The target is xylose isomerase from Bacillaceae.

Target sequence: MTKVILPTLIFNKQLSIEEQVATIKKLGADGIEIRRERLENISEDLRLFKQELEMAVFDAVIYSVPIELWQDPFSLNPDAIRALKEAEFLNATHIKFSLGKFDAKHADAKEFKEWIASNLPSSIKMLVENDQTPYGGTLDSILSFFQWQTETSVSMTFDVGNWTVQNENWSAAHLELSTWIEYLHLKTAAKTIDGWVNKPVDHDLLKLPYPAYTAIEFPLDNPQVEAPQWLEMIRKENS

Starting minibinder sequence: SEREKRIKNVALMILIKIYEILDNFKKLIELMDMKENGSGMSDEELDEMMRDAVRRIFENPEQVQELMEELMRMLQ

A model of the two together, with the target as the first chain:
């Protein structure tokens, strides 16, 4: 049975951290996804989240960071270590990166294994997401990484909508990547004159095989009413 | 133990605040470069951003010192 996650992005800009955490718990989510890009004062906001998370107690706390794991074909992003310390402070269960500019021909598998052993706490699983970039969001790039790496502490966030941005077939991608998927982001993406926007999924997407964790990743006009309805639909389809 | 968890949490907060101090020094250097090389922003806007970065640097070292004193008390 999939655990249902609500990201902090579902709220308008005016909720305090206390309100965000308490509301997500009250709406019936099994877990919370904290978006680092929405923090205004990193250290103080993390302190407040930690305090609130100690009270609300979730099955999963996912720290999503706007950091590419590979800054270039040869090297891991040094900012990833900072984010890992932030996740450790939060007592997060997962940290989520985008892939970045990984290249299996240039990356050193032994160095990656040692980097994981040195930097990823045993209590935290690392997730790598297909993003909207041409180098980290294609089926080939994601497959290349997961076929290359062997760490059981590293799994995939499968973002259904991001495949559309890269003209990939999400159903074919799911088939190829299914063994690594731990976290599913449910959304579709629509192109506008101002770029890509997140849209609700349709019923065909709700019939996916569900991994351990699933989140909706699109705006809600009325989260108090809509979020419980989406969570219920996801839980029913997972039965 | 509970005491060891508290000590680790304080150490992590110190580390996170040190990263913030480093961010503000980096921002200050970038603003100085923008002022020297032209940026499209006025000198007044750049000067205000530089003053804000300096203010944050001084505020964070004081907070770090308080946390380090607490850490020392916990280790006694």
């Amino acid at each position: 049975m999939t655990k249902v996650i609500l990201p902090t992005l579902i709220f308008n800009k005016q909720l305090s951290i206390e309100e965000q955490v308490a509301t997500i718990k009250k709406l019936g989510a099994d877990g919370i996804e904290i978006r680092r890009e929405r923090l205004e004062n990193i250290s103080e906001d993390l302190r407040l989240f930690k305090q609130e998370l100690e009270m609300a107690v979730f099955d999963a706390v996912i720290y999503s960071v706007p950091i590419e794991l590979w800054q270039d074909p040869f090297s891991l992003n040094p900012d990833a270590i900072r984010a890992l310390k932030e996740a450790e402070f939060l007592n997060a269960t997962h940290i989520k990166f985008s892939l970045g500019k990984f290249d299996a021909k240039h990356a050193d598998a032994k160095e990656f294994k040692e980097w994981i052993a040195s930097n990823l706490p045993s209590s935290i699983k690392m997730l790598v997401e297909n993003d909207q970039t041409p180098y980290g969001g294609t089926l080939d790039s994601i497959l290349s990484f997961f076929q290359w790496q062997t760490e059981t502490s590293v799994s995939m966030t499968f973002d259904v909508g991001n495949w559309t941005v890269q003209n990939e077939n999400w159903s074919a991608a799911h088939l190829e990547l299914s063994t690594w998927i731990e976290y599913l982001h449910l959304k579709t993406a629509a192109k506008t004159i101002d770029g890509w926007v997140n849209k609700p999924v349709d019923h065909d997407l709700l019939k996916l095989p569900y991994p351990a964790y699933t989140a909706i990743e699109f705006p809600l006009d009325n989260p108090q009413v809509e979020a419980p309805q989406w969570l219920e639909m996801i839980r029913k389809e997972n039965s | 133990s509970e005491r060891e968890k508290r000590i680790k949490n304080v150490a992590l907060m110190i580390l996170i605040k040190i990263y913030e101090i480093l961010d503000n020094f980096k921002k200050l250097i970038e603003l100085m470069d923008m002022k020297e090389n032209g940026s499209g922003m006025s000198d007044e806007e750049l000067d205000e951003m530089m003053r804000d970065a300096v203010r944050r640097i001084f505020e964070n070292p004081e907070q770090v010192q308080e946390l380090m004193e607490e850490l020392m008390r916990m280790l006694q």

All structures are computed rather than measured, so every effect on binding is a prediction.

## Mutant 1

With N9S+L15R+E20H in place, predicted binding is far weaker than for the starting sequence, which serves as the working design. In the binder's first helix, Asn9 and Leu15 originally rest against target Lys50 and Lys85, while Glu20 hydrogen-bonds to target Ser43. The mutant has no reliable pose, so repulsion between Arg15 and Lys85 is only a possible cause.

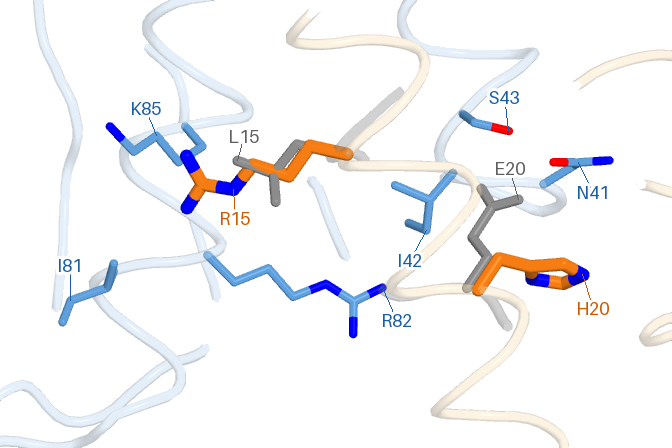
E20H and L15R, overlaid on the earlier pose near target Ser43 and Lys85, with old side chains gray, new ones orange and target residues blue. Here and below, any dashes link polar atoms that lie close in one sampled model; only those that persist from model to model count as bonds in the text.

## Mutant 2

The modelled complex bearing L15M+K17E+E20G is likely no different in strength from that of the working design, which is kept. Met15 still lies against target Lys85, Glu17 trades a hydrogen bond to target Ser43 for a salt bridge with target Arg47, and the binder backbone bonds to Ser43 at positions 16 and 20. These gains may offset losing the Glu20 side chain and some packing by binder Met13.

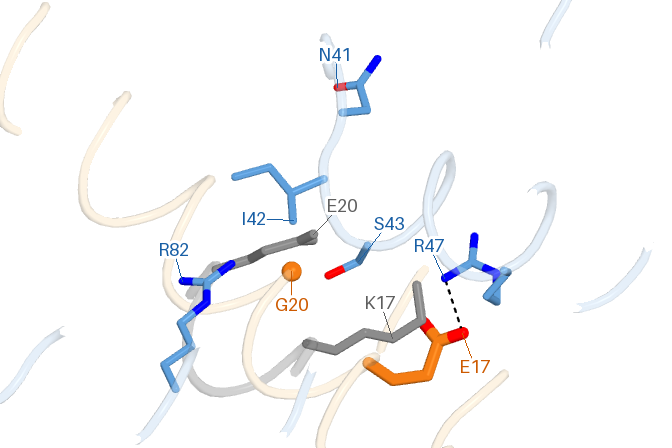
E20G and K17E near target Ser43 and Arg47.

## Mutant 3

For K8N+I16H+Y19E, predicted affinity is severely compromised, and the binder cannot be placed with confidence. The edits remove Lys8, which pairs with target Glu88; Ile16, which nestles against target Ser43, Glu86 and Phe89; and Tyr19, which leans on target Arg82. Polar histidine may suit the isoleucine's site poorly, but the three effects cannot be separated.

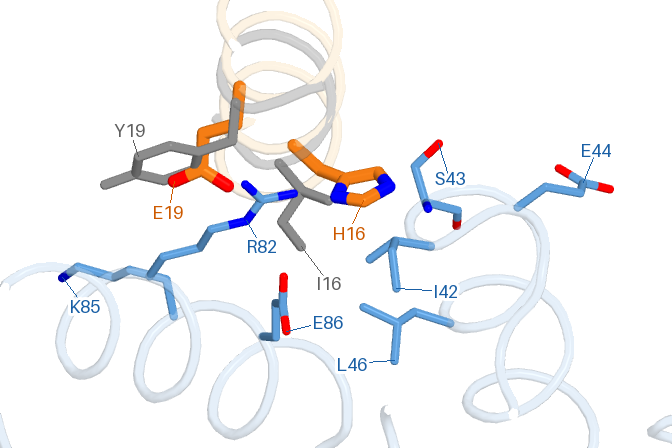
I16H and Y19E, overlaid on the earlier pose near target Ser43, Arg82 and Glu86.

## Mutant 4

With L15V+E20K in place, computed binding is far weaker than for the working design, and no convincing pose emerges. Valine is shorter than the leucine that meets target Lys85 and less favorable in a helix, while lysine reverses the charge facing target Ser43. Either could be responsible.

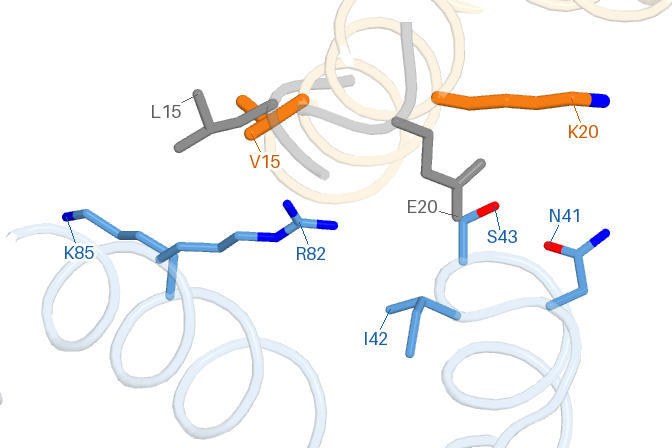
E20K and L15V, overlaid on the earlier pose near target Ser43 and Lys85.

## Mutant 5

The complex bearing L12W+Y19D+D23W is predicted to be much looser than the working design's, with no dependable arrangement. Binder Leu12 normally fits among target Lys85, Glu88 and Phe89, where tryptophan may be too large. Target Arg82 also loses both its packing partner, Tyr19, and its salt-bridge partner, Asp23.

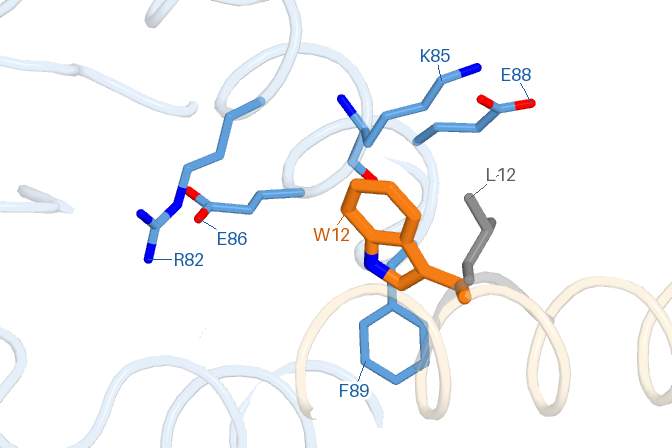
L12W, overlaid on the earlier pose near target Lys85, Glu88 and Phe89.

## Mutant 6

For I16Y+K17L, expected affinity is severely compromised, and the pose is unresolved. Leucine cannot reproduce the hydrogen bond from the Lys17 side chain to target Ser43, and tyrosine may crowd the space Ile16 fills beside target Glu86 and Phe89.

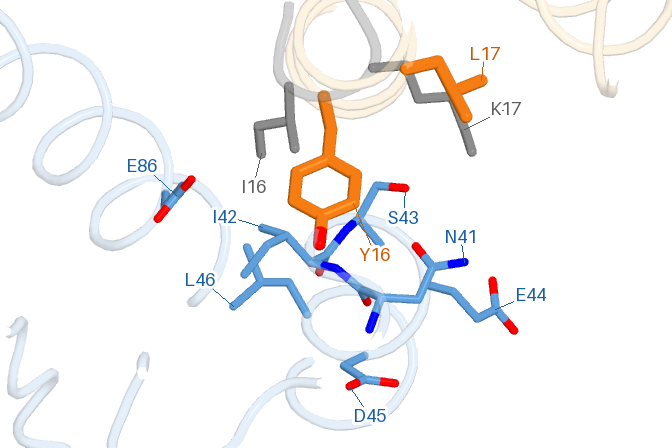
I16Y and K17L, overlaid on the earlier pose near target Ser43, Leu46 and Glu86.

## Mutant 7

With Y19W+D23Y in place, predicted binding is weaker than for the working design. Trp19 keeps contact with target Arg82 and extends to Lys85, but Tyr23 only grazes Arg82, where Asp23 forms a salt bridge. Losing that charge pair, along with binder Lys17's bond to target Ser43, plausibly outweighs the added packing and new hydrogen bonds to the target backbone.

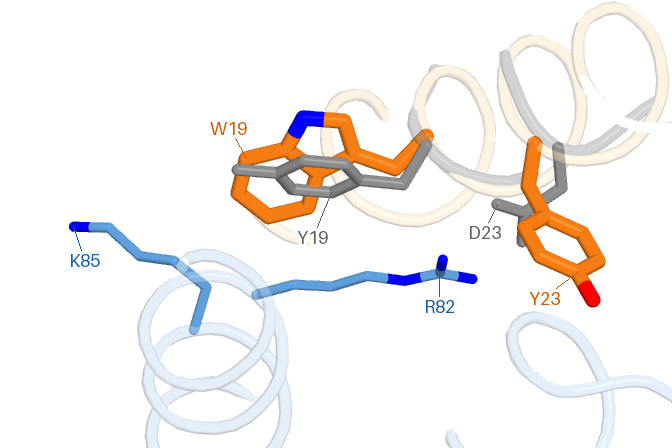
Y19W and D23Y near target Arg82 and Lys85.

## Mutant 8

The modelled complex bearing L15E+E20W is likely looser than the working design's. Glu15 adds a salt bridge with target Lys85, while Trp20 spreads over target Asn41, Ile42 and Ser43, hydrogen-bonding to Asn41. However, Ser43 loses its hydrogen bonds to binder Glu20 and Lys17, which may matter more than the broader contact.

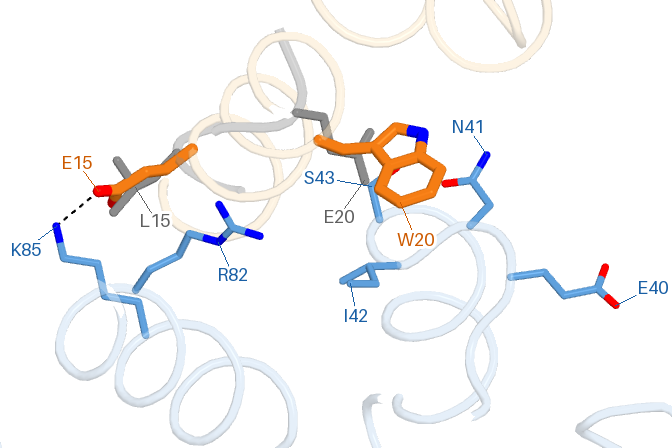
E20W and L15E near target Asn41, Ser43 and Lys85.

## Mutant 9

For K8Q+D23E, predicted affinity is severely compromised. Gln8 reduces the salt bridge with target Glu88 to a hydrogen bond. Glu23 still pairs with target Arg82, but its longer side chain brings negative charge near target Asp79. Both edits look mild, yet each may worsen the electrostatic match.

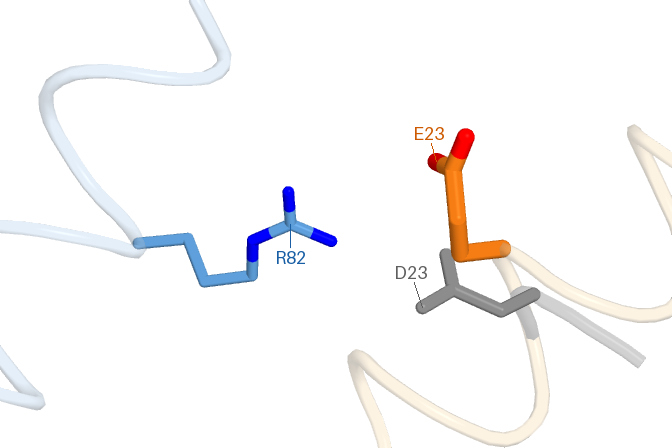
D23E near target Arg82.

## Mutant 10

With K5R+N9D+A53T in place, predicted binding is stronger, and this mutant becomes the working design. Asp9 retains asparagine's packing against target Lys50, adds a salt bridge to it and touches target Phe89, although it also lies near the like-charged target Glu54. Positions 5 and 53 make no persistent target contact before or after, so the new bridge is the likeliest explanation, though it is not tested alone.

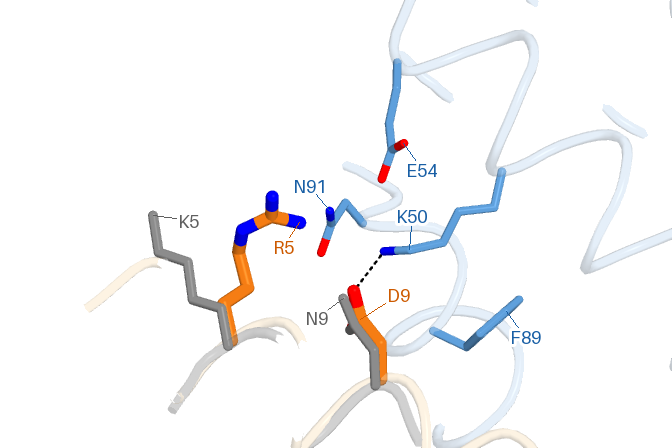
N9D and K5R with target Lys50, Glu54 and Phe89.

## Mutant 11

The complex bearing N60L+M74L is predicted to be tighter than the working design's, and both edits are carried forward. In the binder's second helix, Leu60 now just brushes target Ser43, while position 74 still lacks steady contact. The benefit may be indirect: binder Ile16 gains packing against target Leu46, and binder Arg56 forms a salt bridge with target Glu44, although binder Glu20 also comes near that acid.

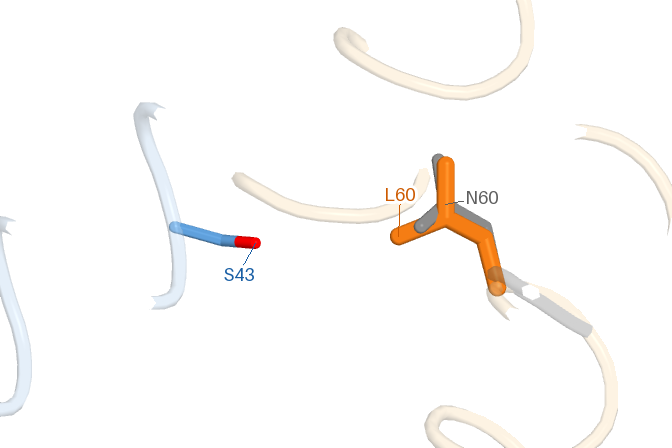
N60L near target Ser43.

## Mutant 12

For L12V+I16Y, computed affinity is severely compromised, and no trustworthy pose is found. Leu12 and Ile16 both press against target Phe89 in the working design. Shortening one and enlarging the other probably spoils that fit, consistent with the earlier mutant carrying Tyr16.

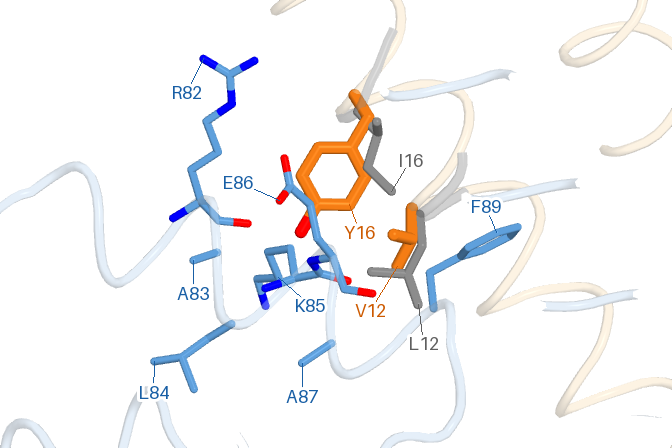
I16Y and L12V, overlaid on the earlier pose near target Lys85, Glu86 and Phe89.

## Mutant 13

With L22V+L67D in place, predicted binding is about the same as for the working design, which is retained. Neither position engages the target steadily, before or after. Elsewhere, binder Lys17 loses its bond to target Ser43 and binder Glu20 no longer sits near target Glu44, changes that may cancel.

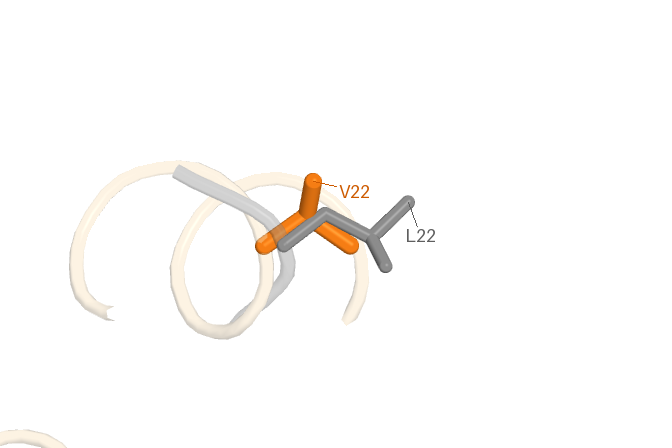
L22V, with no target residue close enough to draw.

## Mutant 14

The modelled complex bearing K8R+L12D is likely much looser than the working design's. Arg8 keeps the positive charge but hardly reaches target Glu88, and the salt bridge disappears. Asp12 gives up leucine's packing against target Lys85, Glu88 and Phe89 and sets a negative charge beside Glu88, probably adding repulsion to the loss of nonpolar contact.

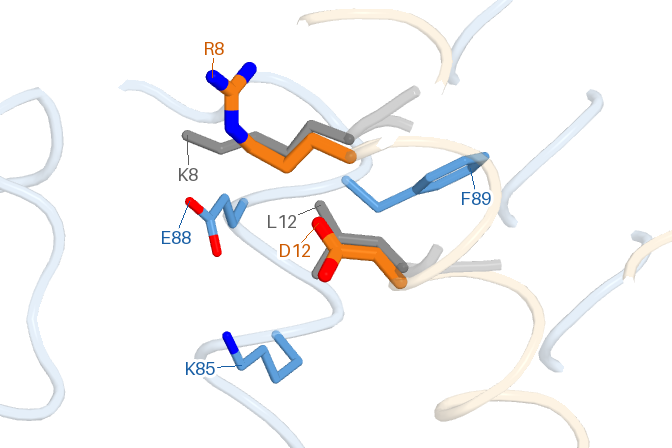
L12D and K8R near target Lys85, Glu88 and Phe89.

## Mutant 15

For D9N+Y19D+E20T, expected affinity is severely compromised, and the binder's placement becomes uncertain. The edits remove the charge that pairs with target Lys50, the ring lying against target Arg82 and the carboxylate bonded to target Ser43. Disturbing all three sites together may explain the drop.

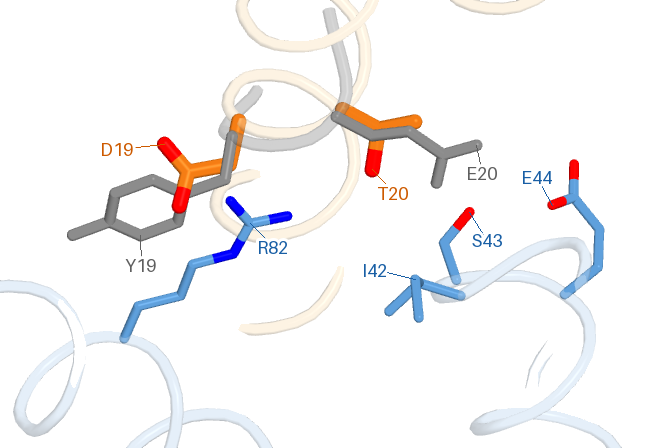
E20T and Y19D, overlaid on the earlier pose near target Ser43 and Arg82.

## Mutant 16

With Y19L+R56M in place, predicted binding is about the same, and the working design stands. Leu19 still rests against target Arg82, suggesting that a ring is not essential there. Met56 only skims target Asn41, and target Glu44 loses its links to binder Arg56 and Gln63. A new salt bridge from binder Arg5 to target Glu54, and less repulsion between binder Glu20 and target Glu44, may compensate.

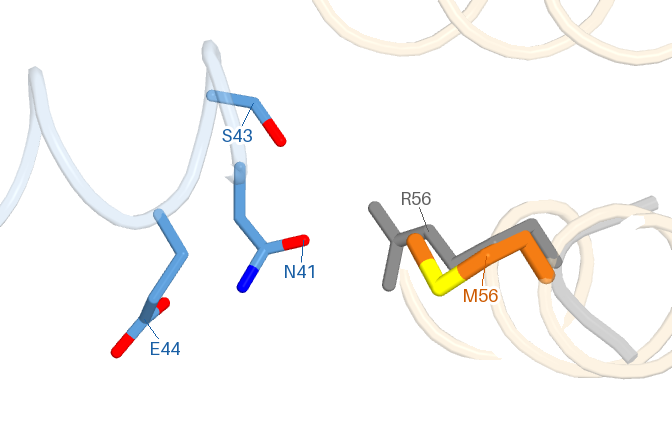
R56M near target Asn41, Ser43 and Glu44.

## Mutant 17

For Y19F+R56V+Q63K, predicted affinity is compromised relative to the working design. Phe19 preserves the packing against target Arg82, but Val56 gives up the salt bridge to target Glu44, and Lys63 makes only glancing contact with it in place of a hydrogen bond. The previous mutant loses the same links without an evident cost, so the difference may be that no new salt bridge appears here.

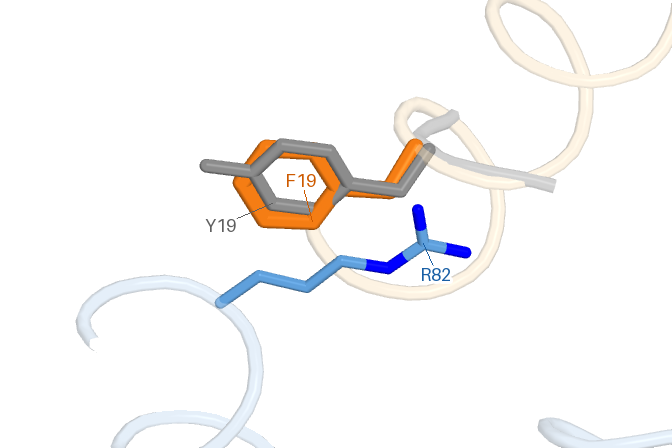
Y19F near target Arg82.

## What the target favors

The best design overall is mutant 11, which carries K5R+N9D+A53T+N60L+M74L. It has a confidently modelled interface and is predicted to bind far better than the starting sequence.

Final sequence: SERERRIKDVALMILIKIYEILDNFKKLIELMDMKENGSGMSDEELDEMMRDTVRRIFELPEQVQELMEELMRLLQ

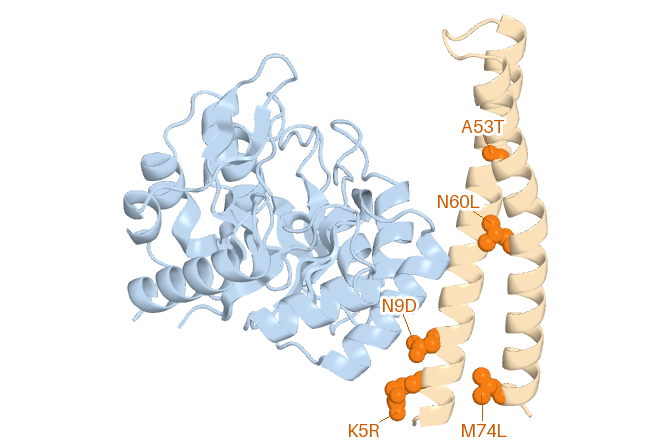
The final complex, with the target pale blue, the binder pale orange and side chains that differ from the start as orange spheres.

The predictions favor a first helix that presents medium-sized nonpolar side chains, Leu12, Met13 and Ile16, to the patch around target Phe89. Complementary charges flank this core: binder Lys8, Asp9 and Asp23 pair with target Glu88, Lys50 and Arg82, respectively. Binder Lys17 and Glu20 hydrogen-bond to target Ser43, while Arg56 and Gln63 on the second helix engage target Glu44, although these contacts appear replaceable when others form. Binder position 15 accommodates leucine or methionine against target Lys85, and position 19 tyrosine or leucine against target Arg82.

The predictions disfavor binders with a ring at position 16, a bulkier, smaller or acidic residue at 12, an acid at 19, histidine, lysine, tryptophan or threonine at 20, or even conservative replacements of Lys8 and Asp23. Because every mutant combines edits, these preferences for single positions remain inferences.